The target was PurS, a subunit of phosphoribosylformylglycinamidine synthase from an unclassified Synechococcus.

Target sequence: MPRFKARVLVHLRPSVLDPAGEATRSAAARLGIEGLQRLRIGKAVEMELEAPDEQEARRRLELLSDRLLANPVIEDWSLELDKP

The site combined a highly charged helical face with neighbouring strands and loops. The binder was an antibody Fv, numbered here sequentially along each chain.

Starting sequences: VH: QVQLTESGPGLVAPSQSLSITCTVSGFPLALFDIHWVRQPPGKGLEWLVVIWQNDDTDYNSALKSRLSISKDNSKSQVFLKMNSLQTDDTAMYYCARKSTLAYWGQGTTLTVSS VL: DIELTQSPATLSVTPGDSVSLSCRASQSIDVFLHWYQQKSHESPRLLIKYADALQSGIPSRFSGSGSGTDFTLSINSVETEDFGMYFCQQSYSSPFTFGGGTKLEIK

A model of the two together, with the target as the first chain:
């Protein structure tokens, strides 16, 4: 059975405030890092999945991402699926 | 804020080709799949095609010989082309993000008429 | 291609009624069934994803159920803003087909 490598990025929707991101941006300015206009913090979830084909891998990973990995109220997710 | 905006020619003669652009903002196009869906006046929704984040594509089998999809991630644009237009291709054309189509454009109308 | 059959074609109801809309798939699509609302001159709006998960921002009077081939969208106590078209869509297998729609209209 083919093994797929995948990464799901989970991030706050643009309309949702990110206090941790803003605090980090402010700290970066105090370190002398100039020009940082926007900083948003998210999660990267790396996975390996055995599935019969790419279509089944996508179905499982999309369902996993939407039901478990992301909080549907405030977060979006994106899926990067590598070919075996 | 996530936005998708379709733009196209409006009116096209039969046998000509359609080219419509979906311009996106508020997210990196390179990370998301974009779908095209059409709706003839007063009728239901017909799924046309998807371009996945890795540039793989899936086409509606009934239209595959006439459709092509491509994208330019640096311009945040997705391009739909349809050849050999007929009057029954008259419809509203939408682009939408992800397989669960949570974000839709406003649509652009195509009229195929002499 | 997977065919989705929606029934009834039209529902005529009074605000405050509760209704159920049906979507039947020609083969099993597991839970990969999504529901959309479309009002006149508007883009479709996602209501329910993966058969039973309410989309963020959608009123709790909407709910979904089902798996395999038979799916239901329920609206508890219809409000005047709920009148319009309702479509189901499967994302199990390409092409990701839509049902023919159910029109919810005021009696």

Initially, the heavy chain lay mainly against the target's strand around W77 to E80, and the light chain against helical R59, L63, D66 and R67. All structures and outcomes here were computed, with no affinity measured. At each step a script edited the parent sequence, the best design up to then.

The first step, heavy-chain Q53E/S99T with light-chain Q55H, was predicted to be advantageous and became the parent sequence. In CDR-H2, Q53 had only rested against target E80. The glutamate kept that contact, formed a salt bridge with target R58, packed on L79 and hydrogen-bonded to the L81 backbone. Heavy-chain T99 preserved the serine's hydrogen bond to target E62, and light-chain position 55 made no lasting contact either way. The new charge pair was a plausible cause, though it was not tested alone.

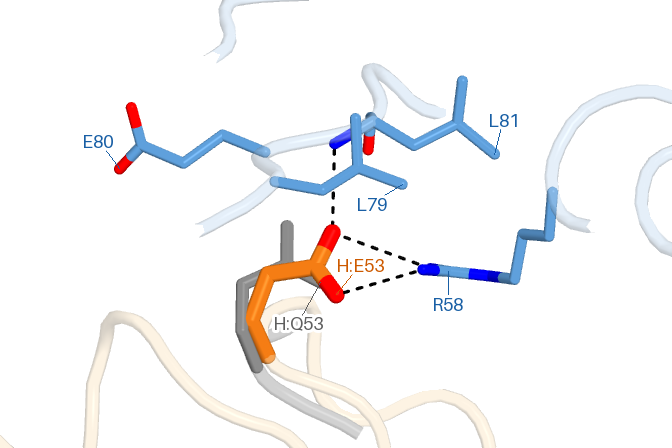
Heavy-chain Q53E beside target R58, L79, E80 and L81, with the old side chain gray, the new one orange and target residues blue. Only one of the repeated predictions is pictured each time, with dashes for its possible hydrogen bonds; the text follows the consensus of the predictions, so the two can differ.

Predicted affinity fell with heavy-chain K98H and light-chain F32N. The CDR-H3 lysine had packed on target W77, hydrogen-bonded to its backbone and paired with D76; histidine retained the W77 contacts but lost the salt bridge. In CDR-L1, F32 had covered target R59 and L63, whereas the small, polar asparagine only grazed R59.

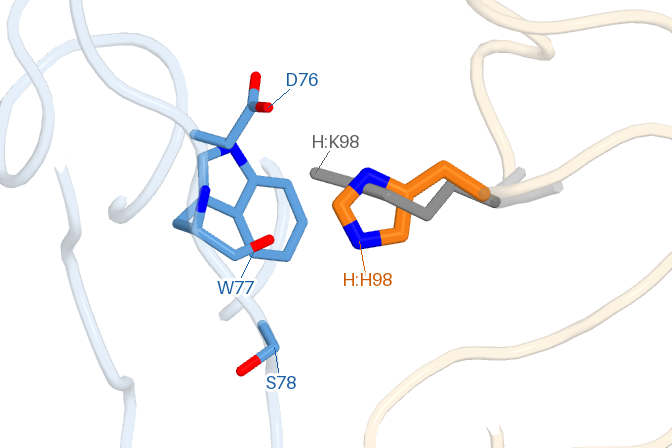
Heavy-chain K98H with target D76, W77 and S78.

Heavy-chain D56Y with light-chain Y50H was predicted to be damaging. Tyrosine in CDR-H2 removed a like-charge encounter with target E54, but also the salt bridge to K83. In CDR-L2, histidine still packed on target L63 and D66 and gained a hydrogen bond to D66, while the bond from its backbone to R67 disappeared. The losses apparently outweighed the gains.

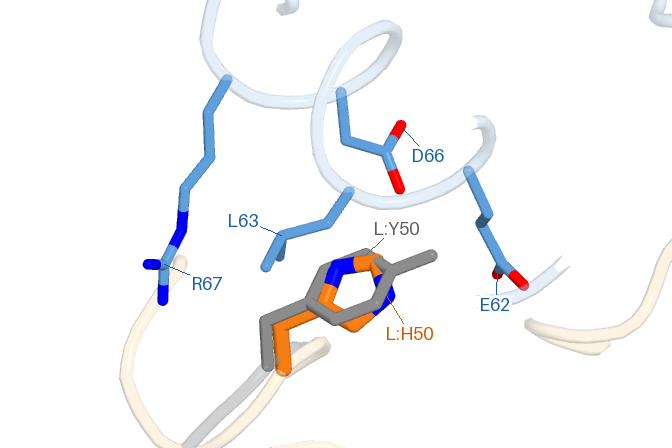
Light-chain Y50H with target E62, L63, D66 and R67.

Heavy-chain K98L with light-chain F32I lowered predicted affinity sharply. Leucine has no charge or side-chain hydrogen-bond donor, and it held neither target D76 nor W77. Isoleucine reached target R59 but not L63, and the neighbouring bond between heavy-chain T99 and target E62 was lost too.

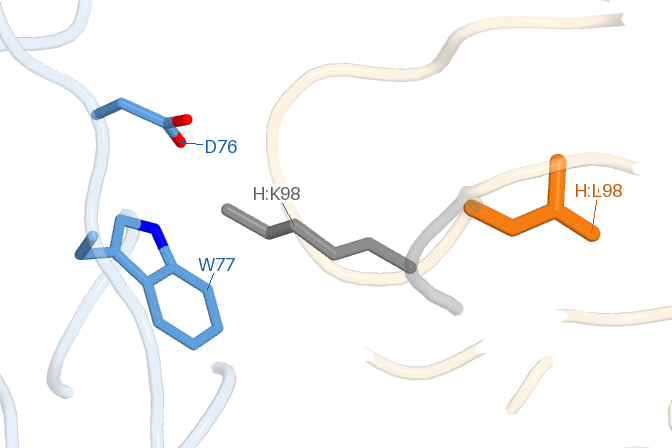
Heavy-chain K98L with target D76 and W77.

The next step, heavy-chain K98N/T99R, was predicted to be damaging. Arginine replaced the threonine's hydrogen bond to target E62 with a salt bridge, a sensible charge match. Asparagine, however, was probably too short to do the lysine's work, and lost D76 and W77 on the target.

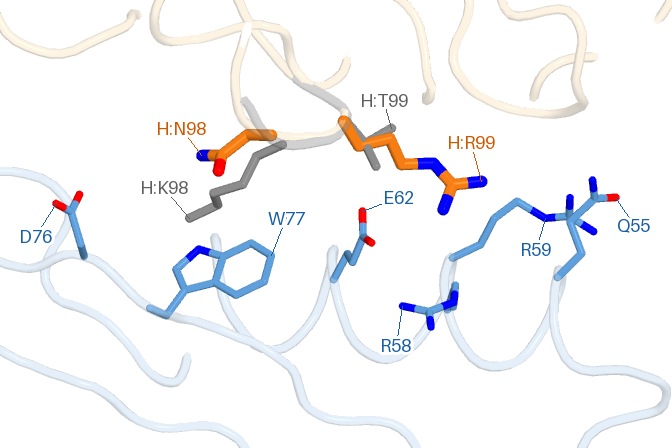
Heavy-chain K98N/T99R with target Q55, R58, R59, E62, D76 and W77.

With heavy-chain K98I and light-chain S56I, predicted affinity declined. The light-chain isoleucine packed on target R13 and V73, which serine had merely brushed, and heavy-chain T100 and L101 gained packing on target W77 and R13. Yet heavy-chain position 98 lost its partners and T99 its hydrogen bond, suggesting that added packing did not make up for these polar contacts.

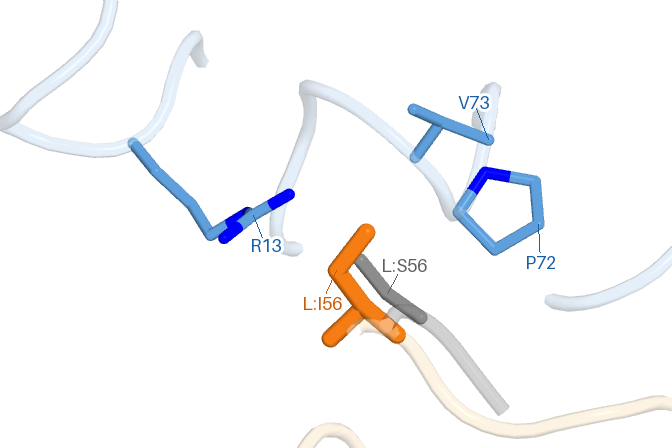
Light-chain S56I with target R13, P72 and V73.

Predicted affinity rose with heavy-chain F32M/Y103T, and both edits entered the parent sequence. Neither new residue touched the target consistently: F32 in CDR-H1 had packed on target S78, and Y103 in CDR-H3 had skimmed R13 and D76. Instead, heavy-chain F27 now lay against target H11 and S78. The benefit may have been indirect, with the edits letting this ring settle onto the strands.

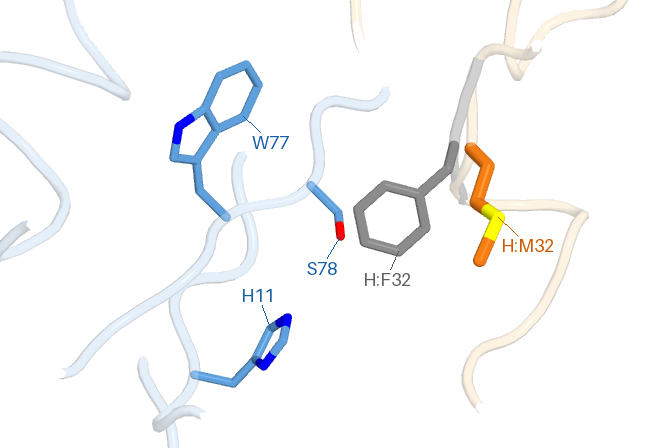
Heavy-chain F32M with target H11, W77 and S78.

Light-chain F32Y/Y50D/S56R was predicted to be strongly damaging. Tyrosine at 32 preserved packing on target R59 and L63. Aspartate at 50 kept its L63 and R67 contacts but put a negative charge beside target D66, and arginine at 56 put a positive one beside target R13. Repulsion was a likely contributor.

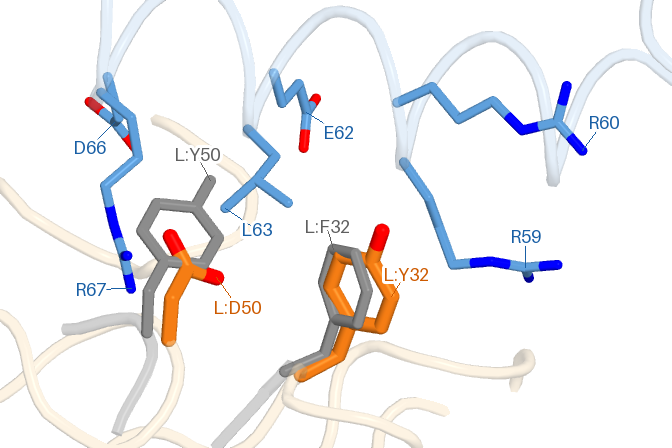
Light-chain F32Y/Y50D with target R59, R60, E62, L63, D66 and R67.

Heavy-chain E53I/T99I with light-chain S93N reduced predicted affinity. Isoleucine at 53 packed on target S78 and E80 but gave up the R58 salt bridge and the bond to the L81 backbone. Isoleucine at 99 touched target E62 without hydrogen-bonding to it. In CDR-L3, asparagine gained a bond to target R59, seemingly too little to offset placing hydrocarbon at polar sites.

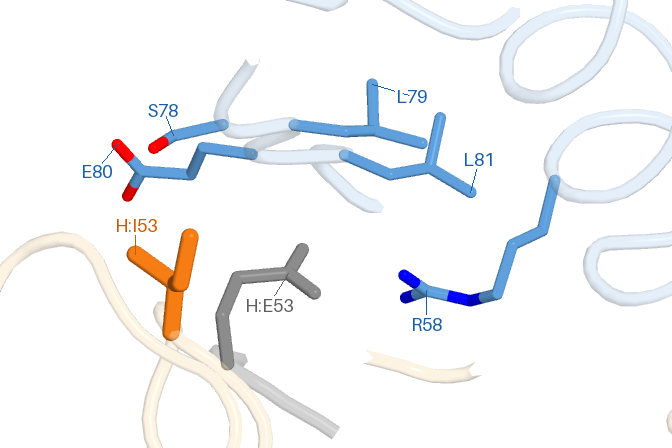
Heavy-chain E53I with target R58, S78, L79, E80 and L81.

Predicted affinity dropped for heavy-chain N54E with light-chain K49Y. The neutral CDR-H2 asparagine had hydrogen-bonded to target E54, R58 and the L81 backbone. Glutamate paired with R58 but sat near the like charge of target E54, and heavy-chain E53 lost its own R58 bridge, as though the acids competed. In the light-chain framework, tyrosine kept the packing on target D66 without the lysine's salt bridge.

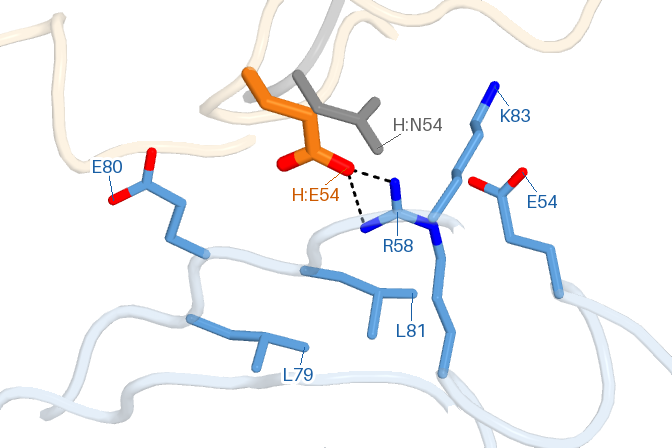
Heavy-chain N54E with target E54, R58, L79, E80, L81 and K83.

Heavy-chain L31Y, paired with light-chain F32V, was predicted to be damaging. The CDR-H1 tyrosine added target L9 to the leucine's contact with E80, although heavy-chain F27 left target S78. Valine retained only target R59, and light-chain V31 also lost L63, so this hydrophobic spot on the helix was less well covered.

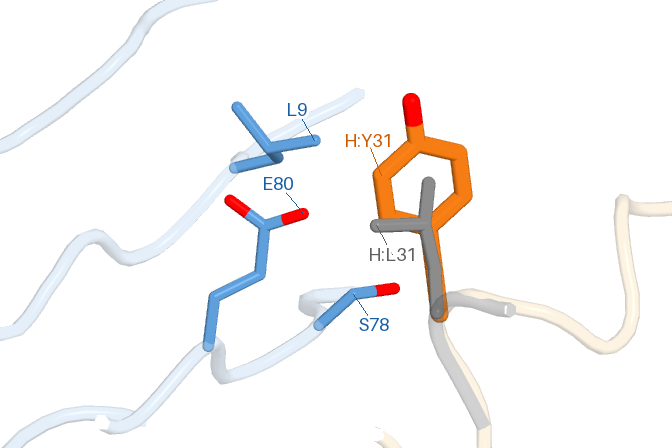
Heavy-chain L31Y with target L9, S78 and E80.

Light-chain Y50R/S93K brought a fall in predicted affinity. Arginine gained a salt bridge to target D66 and still touched L63, but the backbone bond to R67 went, and light-chain V31 and F32 both came off L63. Lysine at 93 only grazed target Q55. The tyrosine ring may have helped seat the surrounding residues in a way that a matching charge could not.

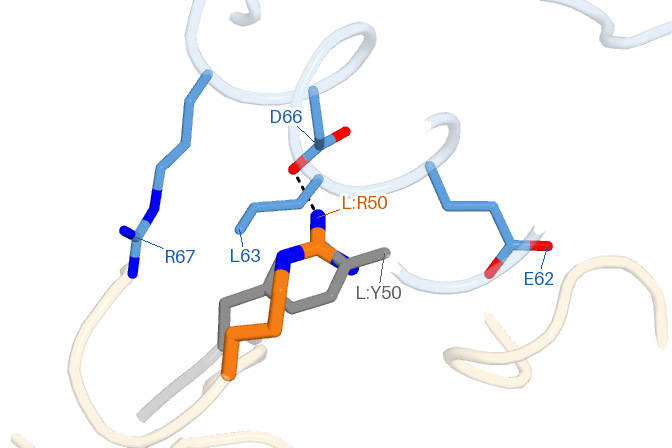
Light-chain Y50R with target E62, L63, D66 and R67.

Heavy-chain F27W/R97N was predicted to be advantageous and was carried forward as the parent sequence. Phenylalanine had packed on target H11 and S78; the larger tryptophan spanned L9 and H11 and hydrogen-bonded to S78, as an indole NH can. Asparagine in CDR-H3 surrendered the arginine's salt bridge with target D76, so that pair was evidently dispensable here. The tryptophan's fit was the likelier benefit, though the edits were not separated.

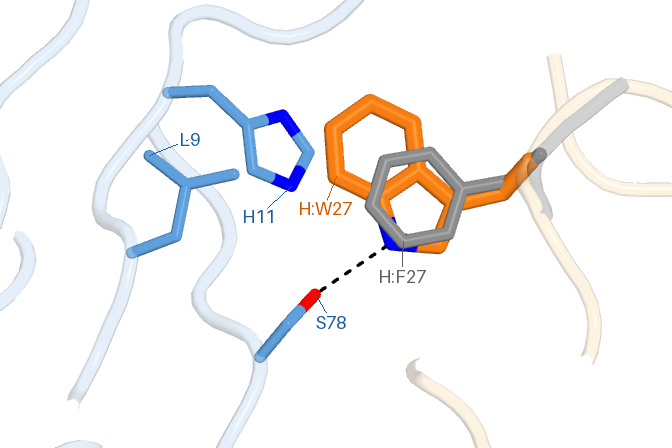
Heavy-chain F27W with target L9, H11 and S78.

Predicted affinity fell steeply with heavy-chain D56L/K98I and light-chain S91A. The edits removed the aspartate that paired with target K83, the lysine that held W77 and a serine that had just reached R59. The variant could not be placed reliably on the target, so its contacts offered no explanation.

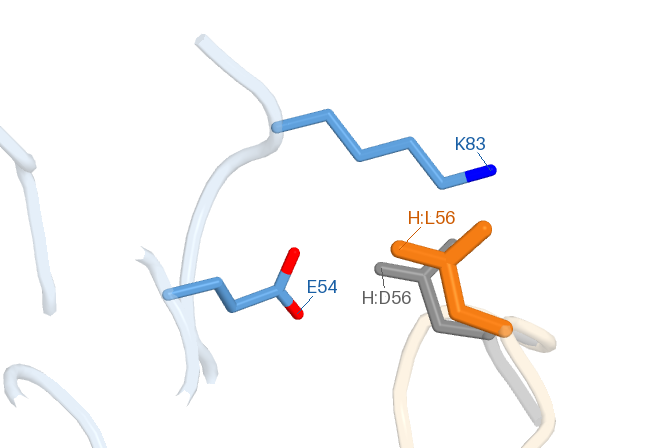
Heavy-chain D56L, laid onto the parent sequence's pose, with target E54 and K83.

Heavy-chain N54W with light-chain Y50S/S56H was predicted to be severely damaging. The asparagine had bonded to target R58 and the L81 backbone, the tyrosine had covered L63 and D66, and the serine had been peripheral. Again the binding arrangement was uncertain, and disruption on both chains was only a possible reason.

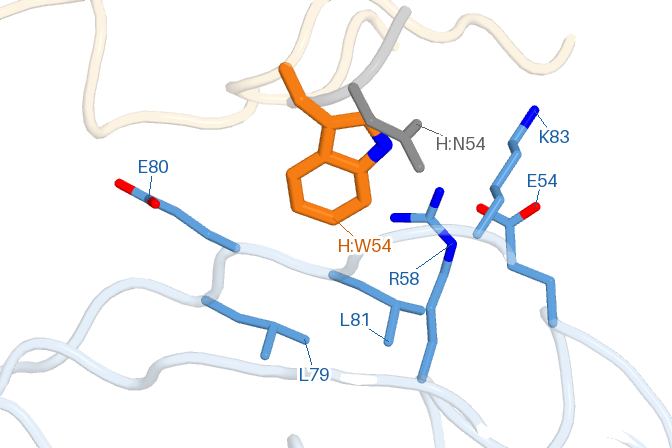
Heavy-chain N54W with target E54, R58, L79, E80, L81 and K83.

For heavy-chain L31Y/K98D, the fall in predicted affinity was large. Tyrosine again reached target L9 and E80, but heavy-chain W27 lost its L9 contact and its bond to S78, perhaps through crowding. Aspartate reversed the charge at 98 and, unable to donate a side-chain hydrogen bond, left target W77 without the lysine's hold.

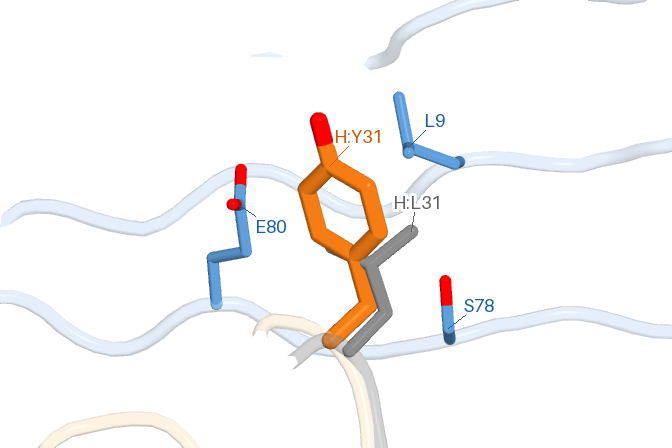
Heavy-chain L31Y with target L9, S78 and E80.

Heavy-chain K98V with light-chain S93I was predicted to be highly damaging. Isoleucine, like the serine before it, made only glancing contact. Valine lost target W77, and heavy-chain T99 lost its bond to target E62. Heavy-chain T100 packed on W77 instead, which, as with K98I, appeared a poor substitute.

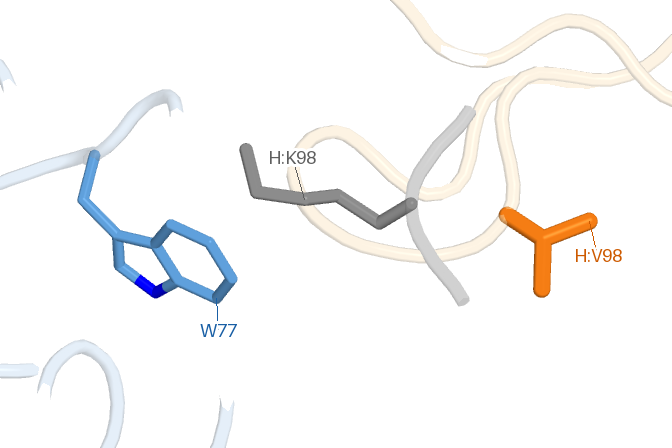
Heavy-chain K98V with target W77.

Heavy-chain N54I with light-chain Y92W lowered predicted affinity. In CDR-L3, tryptophan reproduced the tyrosine's packing and backbone bond to target R59. Isoleucine kept the packing on target K83 but could not hydrogen-bond to R58 or the L81 backbone, which made it the more likely liability.

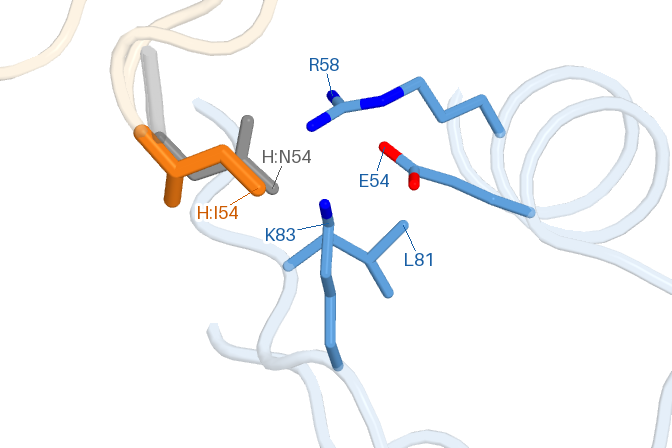
Heavy-chain N54I with target E54, R58, L81 and K83.

The best design overall carried heavy-chain F27W/F32M/Q53E/R97N/S99T/Y103T and light-chain Q55H. Its predicted affinity was far above that of the start, and its interface was modelled with confidence.

Final sequences: VH: QVQLTESGPGLVAPSQSLSITCTVSGWPLALMDIHWVRQPPGKGLEWLVVIWENDDTDYNSALKSRLSISKDNSKSQVFLKMNSLQTDDTAMYYCANKTTLATWGQGTTLTVSS VL: DIELTQSPATLSVTPGDSVSLSCRASQSIDVFLHWYQQKSHESPRLLIKYADALHSGIPSRFSGSGSGTDFTLSINSVETEDFGMYFCQQSYSSPFTFGGGTKLEIK

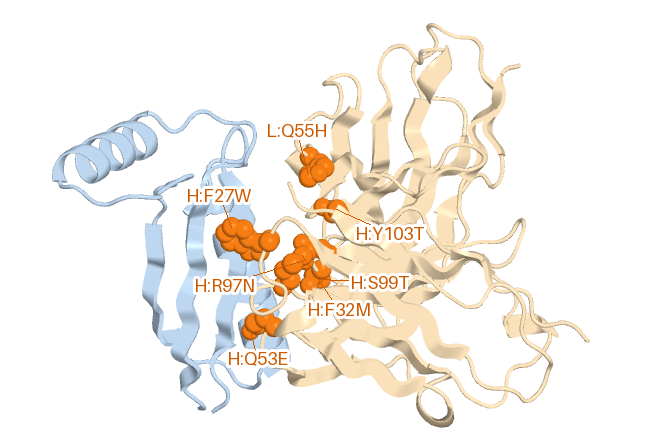
The whole final complex, with the target pale blue, the binder pale orange and side chains that differ from the start as orange spheres.

Because edits always came in groups, the preferences at single positions remained inferences. On the heavy chain, the predictions favored a large aromatic with a hydrogen-bond donor at 27, against target L9, H11 and S78. They favored glutamate at 53 and neutral asparagine at 54 for target R58 and the L81 backbone, with aspartate at 56 for K83. Lysine at 98 held target W77, and every variant that replaced it fared worse; a small hydroxyl side chain at 99 suited target E62.

On the light chain, the predictions favored aromatic rings at 32, 50 and 92 over target R59, L63 and D66, with lysine at 49 paired to target D66 and aspartate at 52 to R67. They disfavored new like charges beside target E54, D66 or R13, smaller side chains that uncovered L63, and hydrophobic replacements for the residues that hydrogen-bonded to the target's strand backbone.